Designing a nanobody against a phage gp6-like head-tail connector protein

An arginine on a loop, beside a helical patch of leucines and alanines, was the most distinctive residue of the site. The target was a phage gp6-like head-tail connector protein from Hyphomicrobiales, and the binder was a nanobody. All structures and binding effects described here, however plausible, were computed and never measured.

Target sequence: MALVTVDQVNLALRLELVDADERIPDIELKISQAEDAVIDYLKKPDHGWDQTTVPGRVSAAILLVIQSLLDVADTGGLLPGLGSGDPKNPVVALLYRLRDPAIA

Starting nanobody: QVQLQESGGGLVQAGGSLRLSCAASGSDFFIFIMGWYRQAPGKEREFVATITFFGGTNYADSVKGRFTISRDNAKNTVYLQMNSLKPEDTAVYYCAVYALNLDSGFTLKDYWGQGTQVTVSS

Backbone model:
């Protein structure tokens, strides 16, 4: 289920996509990967959200994960650190209050 | 609301250096991209440099090798180190951030500073 769109990714990350841009299939894959990782972190597989009902902090976290996956300077600390619940991880900081308390 | 405070502009001789700073403040936002743009008199505003949250940088060809952008995510502050300055670098330099409002639905906006003058004398 898509919680963010390619257009939102394009705008948020200033990708300057053109019509039928060859990067779009890769971006779609990264959206799916980021959504899965964030939803797994939240422990909400049955969240019921769509693009209009998804909380703003969830959208921001998904976009940040996508930025991490696209950024050549990020040598890959964001997703592994997410599972550890490290408070310095910016995704953890965005989502802390939304996470299922049973994990805490 | 994001508010931007720029500093570090001024007058410098050709070959000299300046360091610009821009601090973003406000509540309930997340900054994905920070950057610098400049506008010389009678010209269109032009891209100088951007930096992503993770440190990925992009530079205009005219400044590569001379300018270095950096950011401090803890302070929501972006810097521009300008070395080997030339008279053609004379412009008003604008800080820009691209941020998502965390308080309500998907609201993503550009925020701009008021600009700081950089003048390079020959």
């Amino acid at each position: 289920m898509a919680l963010v769109t390619v257009d939102q990714v394009n705008l948020a990350l200033r990708l300057e996509l053109v019509d039928a841009d060859e990067r779009i299939p890769d971006i779609e894959l990264k959206i799916s990967q980021a959504e899965d990782a964030v939803i797994d972190y939240l422990k909400k597989p049955d969240h019921g959200w769509d693009q209009t009902t998804v909380p703003g902090r969830v959208s921001a976290a998904i976009l940040l994960v996508i930025q991490s996956l696209l950024d050549v300077a990020d040598t890959g600390g964001l997703l592994p650190g997410l599972g550890s619940g490290d408070p310095k991880n910016p995704v953890v900081a965005l989502l802390y209050r939304l996470r299922d308390p049973a994990i805490a | 609301q994001v508010q931007l405070q720029e500093s570090g502009g001024g007058l410098v001789q050709a070959g000299g250096s300046l360091r610009l700073s821009c601090a973003a403040s406000g509540s309930d936002f997340f900054i994905f991209i920070m950057g610098w743009y400049r506008q010389a008199p009678g010209k269109e505003r032009e891209f100088v440099a951007t930096i992503t949250f993770f440190g990925g940088t992009n530079y205009a060809d005219s400044v590569k090798g001379r300018f270095t952008i950096s950011r401090d995510n803890a302070k929501n502050t972006v810097y521009l180190q300008m070395n080997s300055l030339k008279p053609e670098d004379t412009a008003v330099y604008y800080c820009a951030v691209y941020a998502l409002n965390l308080d309500s639905g998907f609201t993503l906006k550009d925020y701009w500073g008021q600009g700081t003058q950089v003048t390079v004398s020959s």

Numbering ran sequentially along each chain, without an antibody scheme. The nanobody initially laid F30, F32, F53, F54 and F106 against the target's helices, while its D28 and D110 paired with target R57 and R14. Every replacement was made in the nanobody, on the current lead, meaning the best design up to that point.

Variant 1. F106D was built from the starting design and was predicted to bind neither more strongly nor more weakly. In CDR3, the phenylalanine had rested on target Q8 and L63, whereas the aspartate found no lasting partner. Binder F30 and F32 picked up contacts with target A60 and A12, which perhaps compensated. The starting design remained the lead.

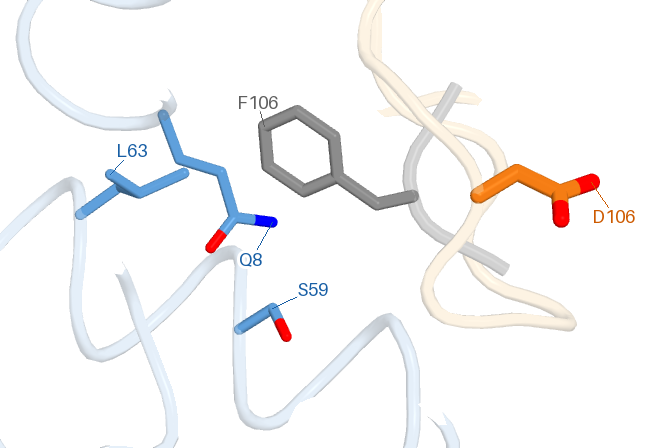
F106D near target Q8, S59 and L63, with the old side chain in gray, the new one in orange and target residues in blue. Only one of the repeated predictions is pictured each time, with dashes for its possible hydrogen bonds; only those that persist from model to model count as bonds in the text.

Variant 2. F32W raised the prospect of a large loss in computed affinity. This CDR1 phenylalanine had nestled against target A60, L63 and L64, with a backbone hydrogen bond to Q67. Tryptophan may have been too bulky there, but the complex could not be modelled reliably enough to tell. It was discarded.

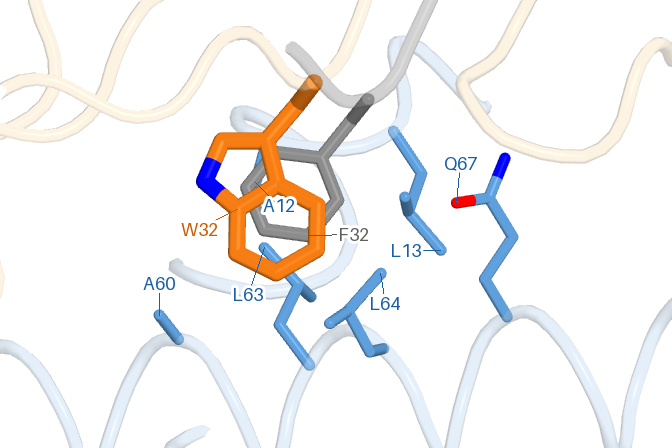
F32W with target A60, L63, L64 and Q67.

Variant 3. I33G/Y98N underperformed the current lead in predicted binding. Binder I33 in CDR1 had touched target L13 and R14, and Y98 in CDR3 had covered L11, A12 and R14. Shrinking both probably removed useful packing, although no dependable structure emerged and neither replacement could be blamed alone. The lead stayed put.

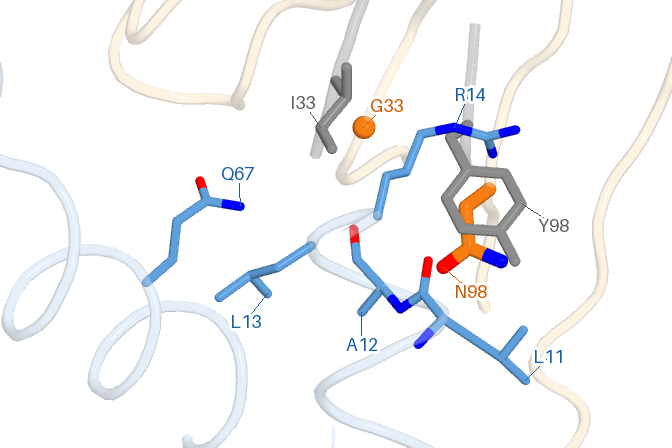
I33G/Y98N beside target L11, A12, L13 and R14.

Variant 4. The G56R change increased the nanobody's predicted affinity. The CDR2 glycine had offered only a backbone hydrogen bond to target D71. Arginine lay against that aspartate, formed a salt bridge with it and hydrogen-bonded to the backbone of target L70. A long, positive side chain evidently suited this acidic spot, even though binder F54 lost contact with target D74. This became the current lead.

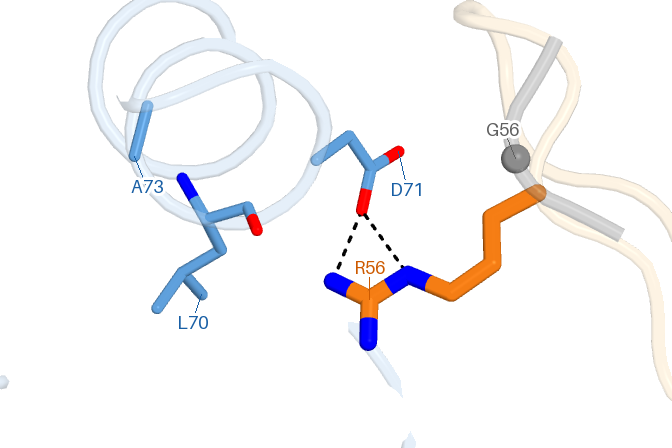
G56R beside target L70, D71 and A73.

Variant 5. Introducing F54G/L102R brought a steep decline in predicted binding. Binder F54 in CDR2 had spread across target L64, Q67, S68, D71 and L78, while L102 in CDR3 had leaned on R57 and L94. Glycine removed a broad ring, and arginine put positive charge near the target's own R57. Either could have hurt, and the binding geometry was too uncertain to separate them. Neither was kept.

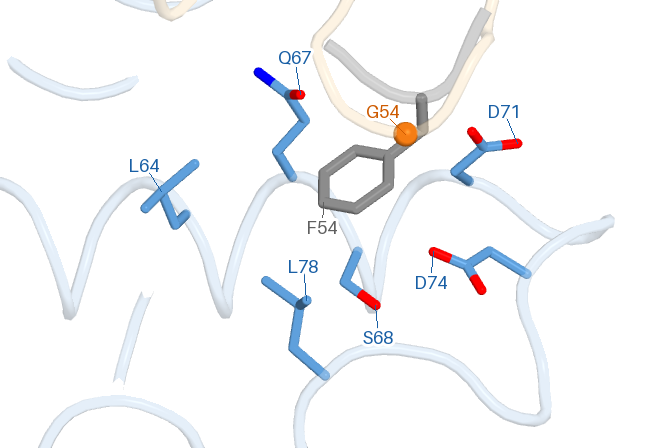
F54G with target L64, Q67, S68, D71 and L78.

Variant 6. With F32L/F54Y, the modelled grip was looser than before. Binder F32, which in this lead also reached target L13, lost its ring, while F54 gained a hydroxyl that might have been awkward near target L64 and L78. With paired replacements and no trustworthy placement of the nanobody, the cause remained open. The lead was unchanged.

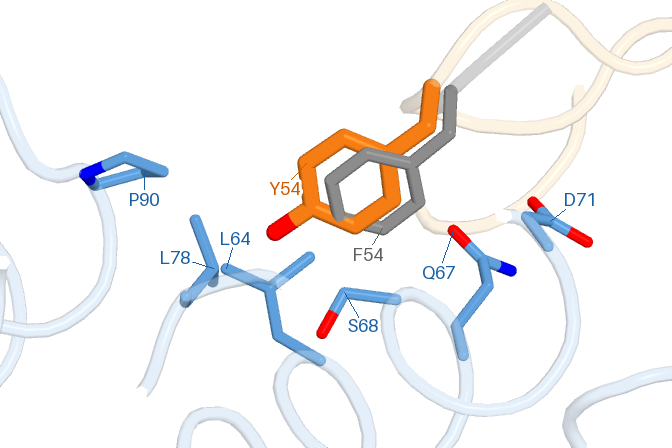
F54Y with target L64, Q67, S68, D71 and L78.

Variant 7. F32L/Y98L, built from the same lead, was the weaker binder by prediction. Binder L32 touched only target A12, giving up L13, A60, L63 and L64. Binder L98 kept A12 but let go of R14. The leucines seemingly covered less of the site than the rings had, though their separate costs were unknown. The pair was dropped.

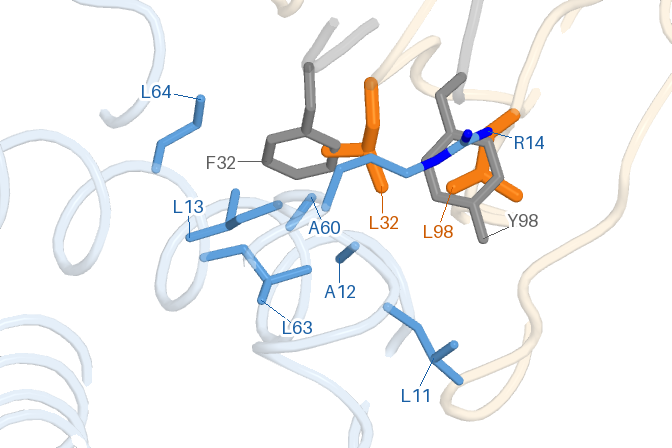
F32L/Y98L with target A12, L13, R14, A60, L63 and L64.

Variant 8. F32M came out as likely to leave predicted affinity about where it was. Methionine retained only target L63 from the phenylalanine's contacts, and binder L100 also settled against L63. Its flexible, nonpolar chain may have adapted to the patch, but the contacts did not really explain why so much lost packing cost so little. The lead kept F32.

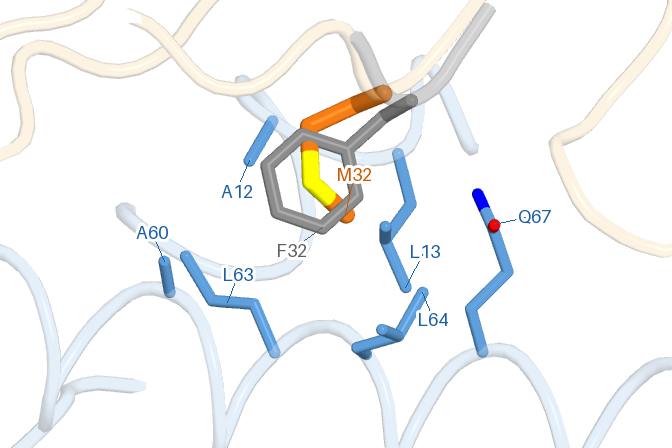
F32M with target L13, A60, L63 and L64.

Variant 9. G105P outperformed the current lead in computed binding. The CDR3 glycine had made no persistent contact, whereas proline rested on the target's T52, in a loop. Binder F32 also regained its backbone hydrogen bond to target Q67. Proline restricts backbone motion, so it may have steadied CDR3 as well as adding surface. It joined R56 in the new lead.

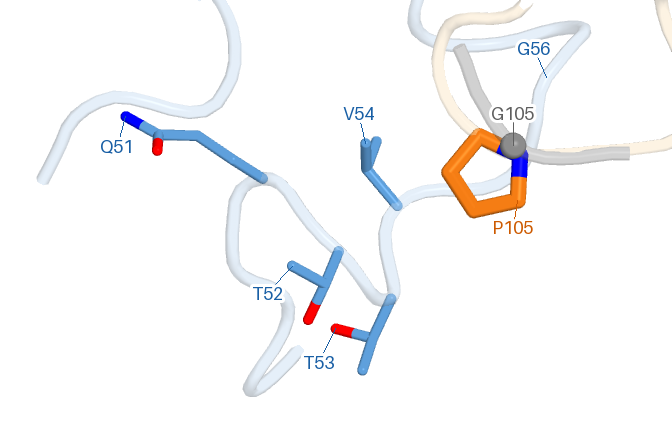
G105P beside target Q51, T52, T53 and V54.

Variant 10. Together, the I33V/Y98D replacements increased predicted affinity. Valine preserved the isoleucine's contacts with target L13 and R14. Where the tyrosine had simply lain against R14, aspartate formed a salt bridge, and binder F32 extended its packing to target A12 and Q67. Charge pairing was an attractive explanation, but neither replacement was tested alone. Both were carried forward.

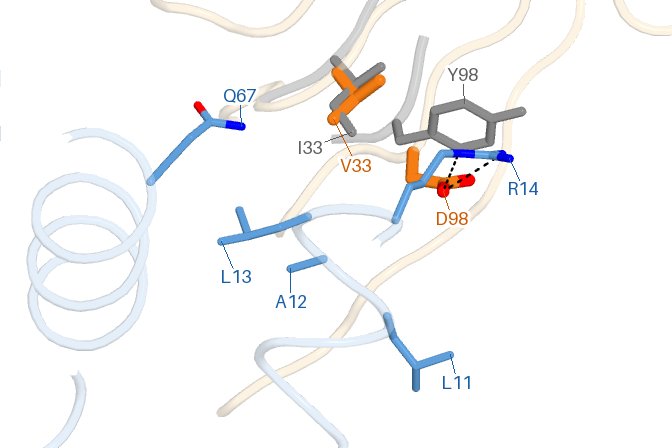
I33V/Y98D beside target A12, L13 and R14.

Variant 11. Introducing L102I produced a sharp fall in computed binding. Isoleucine kept the leucine's packing and backbone hydrogen bond with target R57 but no longer reached L94. Binder F32 also lost target L13, L64 and its hydrogen bond to Q67. Moving the branch closer to the backbone apparently disturbed the fit well beyond this position. L102 stayed.

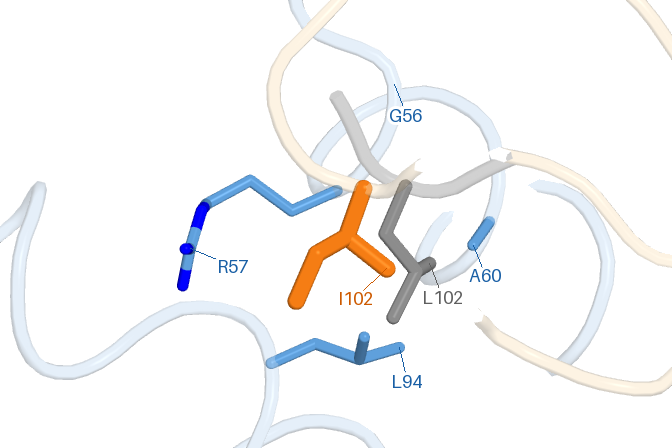
L102I with target G56, R57, A60 and L94.

Variant 12. F54L left the predicted grip looser than the current lead's. Leucine still met target Q67 and S68 but missed L64, D71 and L78, and binder F32 slipped away from A12 and Q67. Being hydrophobic was apparently not enough to replace the span of a flat ring. F54 was retained.

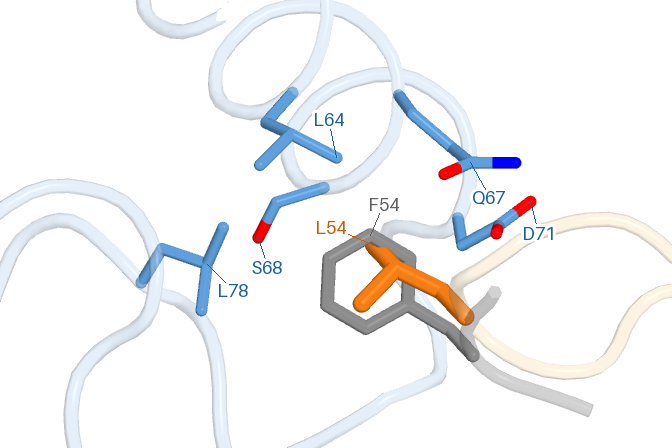
F54L with target L64, Q67, S68, D71 and L78.

Variant 13. F106L, made from that same lead, was predicted to be a much weaker binder. Leucine held target Q8 and L63 but lost A12, which the phenylalanine had come to touch. Binder F32 again lost L13, L64 and its Q67 hydrogen bond. Since aspartate had been tolerated at 106 in the starting design, the ring's value may have depended on the intervening replacements. The lead stood.

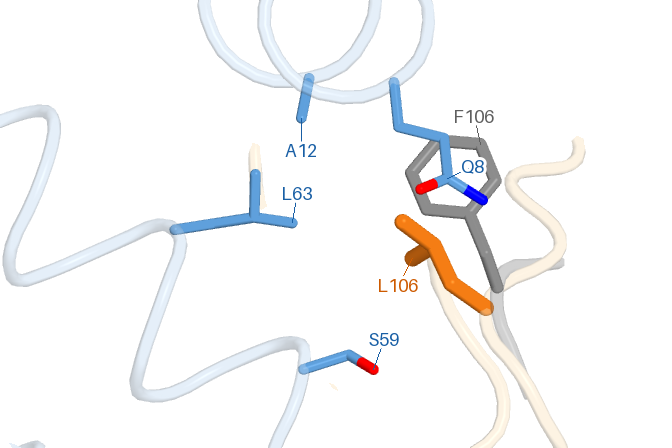
F106L with target Q8, A12, S59 and L63.

Variant 14. F53K/R56I signalled a large drop in predicted affinity. In CDR2, F53 had sat against target L64 and P90, a nonpolar setting ill suited to lysine. Isoleucine at 56 could not reproduce the salt bridge to target D71. Both explanations were inferences, because no convincing bound arrangement was obtained and the replacements came together. Both were rejected.

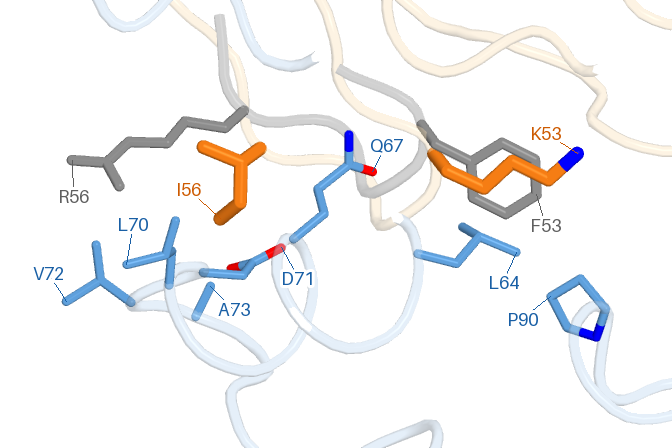
F53K/R56I with target L64, L70, D71 and P90.

Variant 15. F32M/F106L fell far short of the current lead in modelled binding. Methionine again touched only target L63, while leucine kept Q8 and exchanged A12 and L63 for S59. The binder's framework Y37 also lost a hydrogen bond to target R14. F106L had been very costly alone, so methionine was not necessarily at fault. Both phenylalanines stayed.

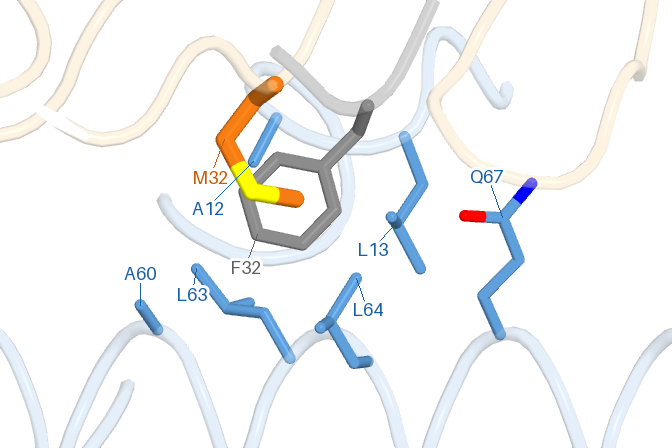
F32M with target A12, L13, A60, L63, L64 and Q67.

Variant 16. The binder's T52D change greatly decreased its predicted affinity. This CDR2 threonine had fitted against target Q67 and D71 and hydrogen-bonded to D71. Aspartate held no stable contact, plausibly because the two carboxylates repelled each other, and binder F32 lost its hold on target A12 and Q67. Threonine was kept.

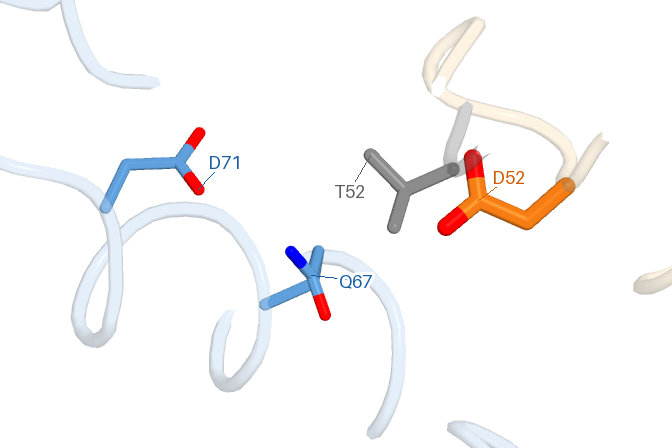
Binder T52D beside target Q67 and D71.

The best design overall was variant 10, carrying I33V/G56R/Y98D/G105P. It was predicted to bind far better than the start, with moderate confidence in its modelled interface.

Final nanobody: QVQLQESGGGLVQAGGSLRLSCAASGSDFFIFVMGWYRQAPGKEREFVATITFFGRTNYADSVKGRFTISRDNAKNTVYLQMNSLKPEDTAVYYCAVDALNLDSPFTLKDYWGQGTQVTVSS

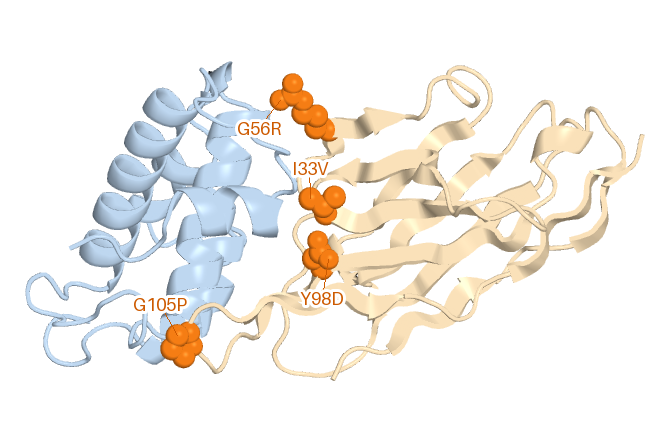
The final complex, with the target in pale blue, the binder in pale orange and side chains that differ from the start as orange spheres.

What the predictions favored was a hydrophobic center flanked by complementary charges. Binder F32, F53, F54 and F106 covered the surface around target A12, L63, L64 and Q67. Phenylalanine was preferred at 54 and, in the later lead, at 106, while 32 had tolerated methionine in an earlier lead. Leucine at 102 reached target L94, and proline suited 105. Around this center, the models favored arginine at 56 and a small hydrogen-bonding threonine at 52 facing target D71, and aspartate at 98, together with valine at 33, facing target R14. They argued against tryptophan at 32, aspartate at 52, and even seemingly conservative swaps to isoleucine at 102 or leucine at 54 and 106.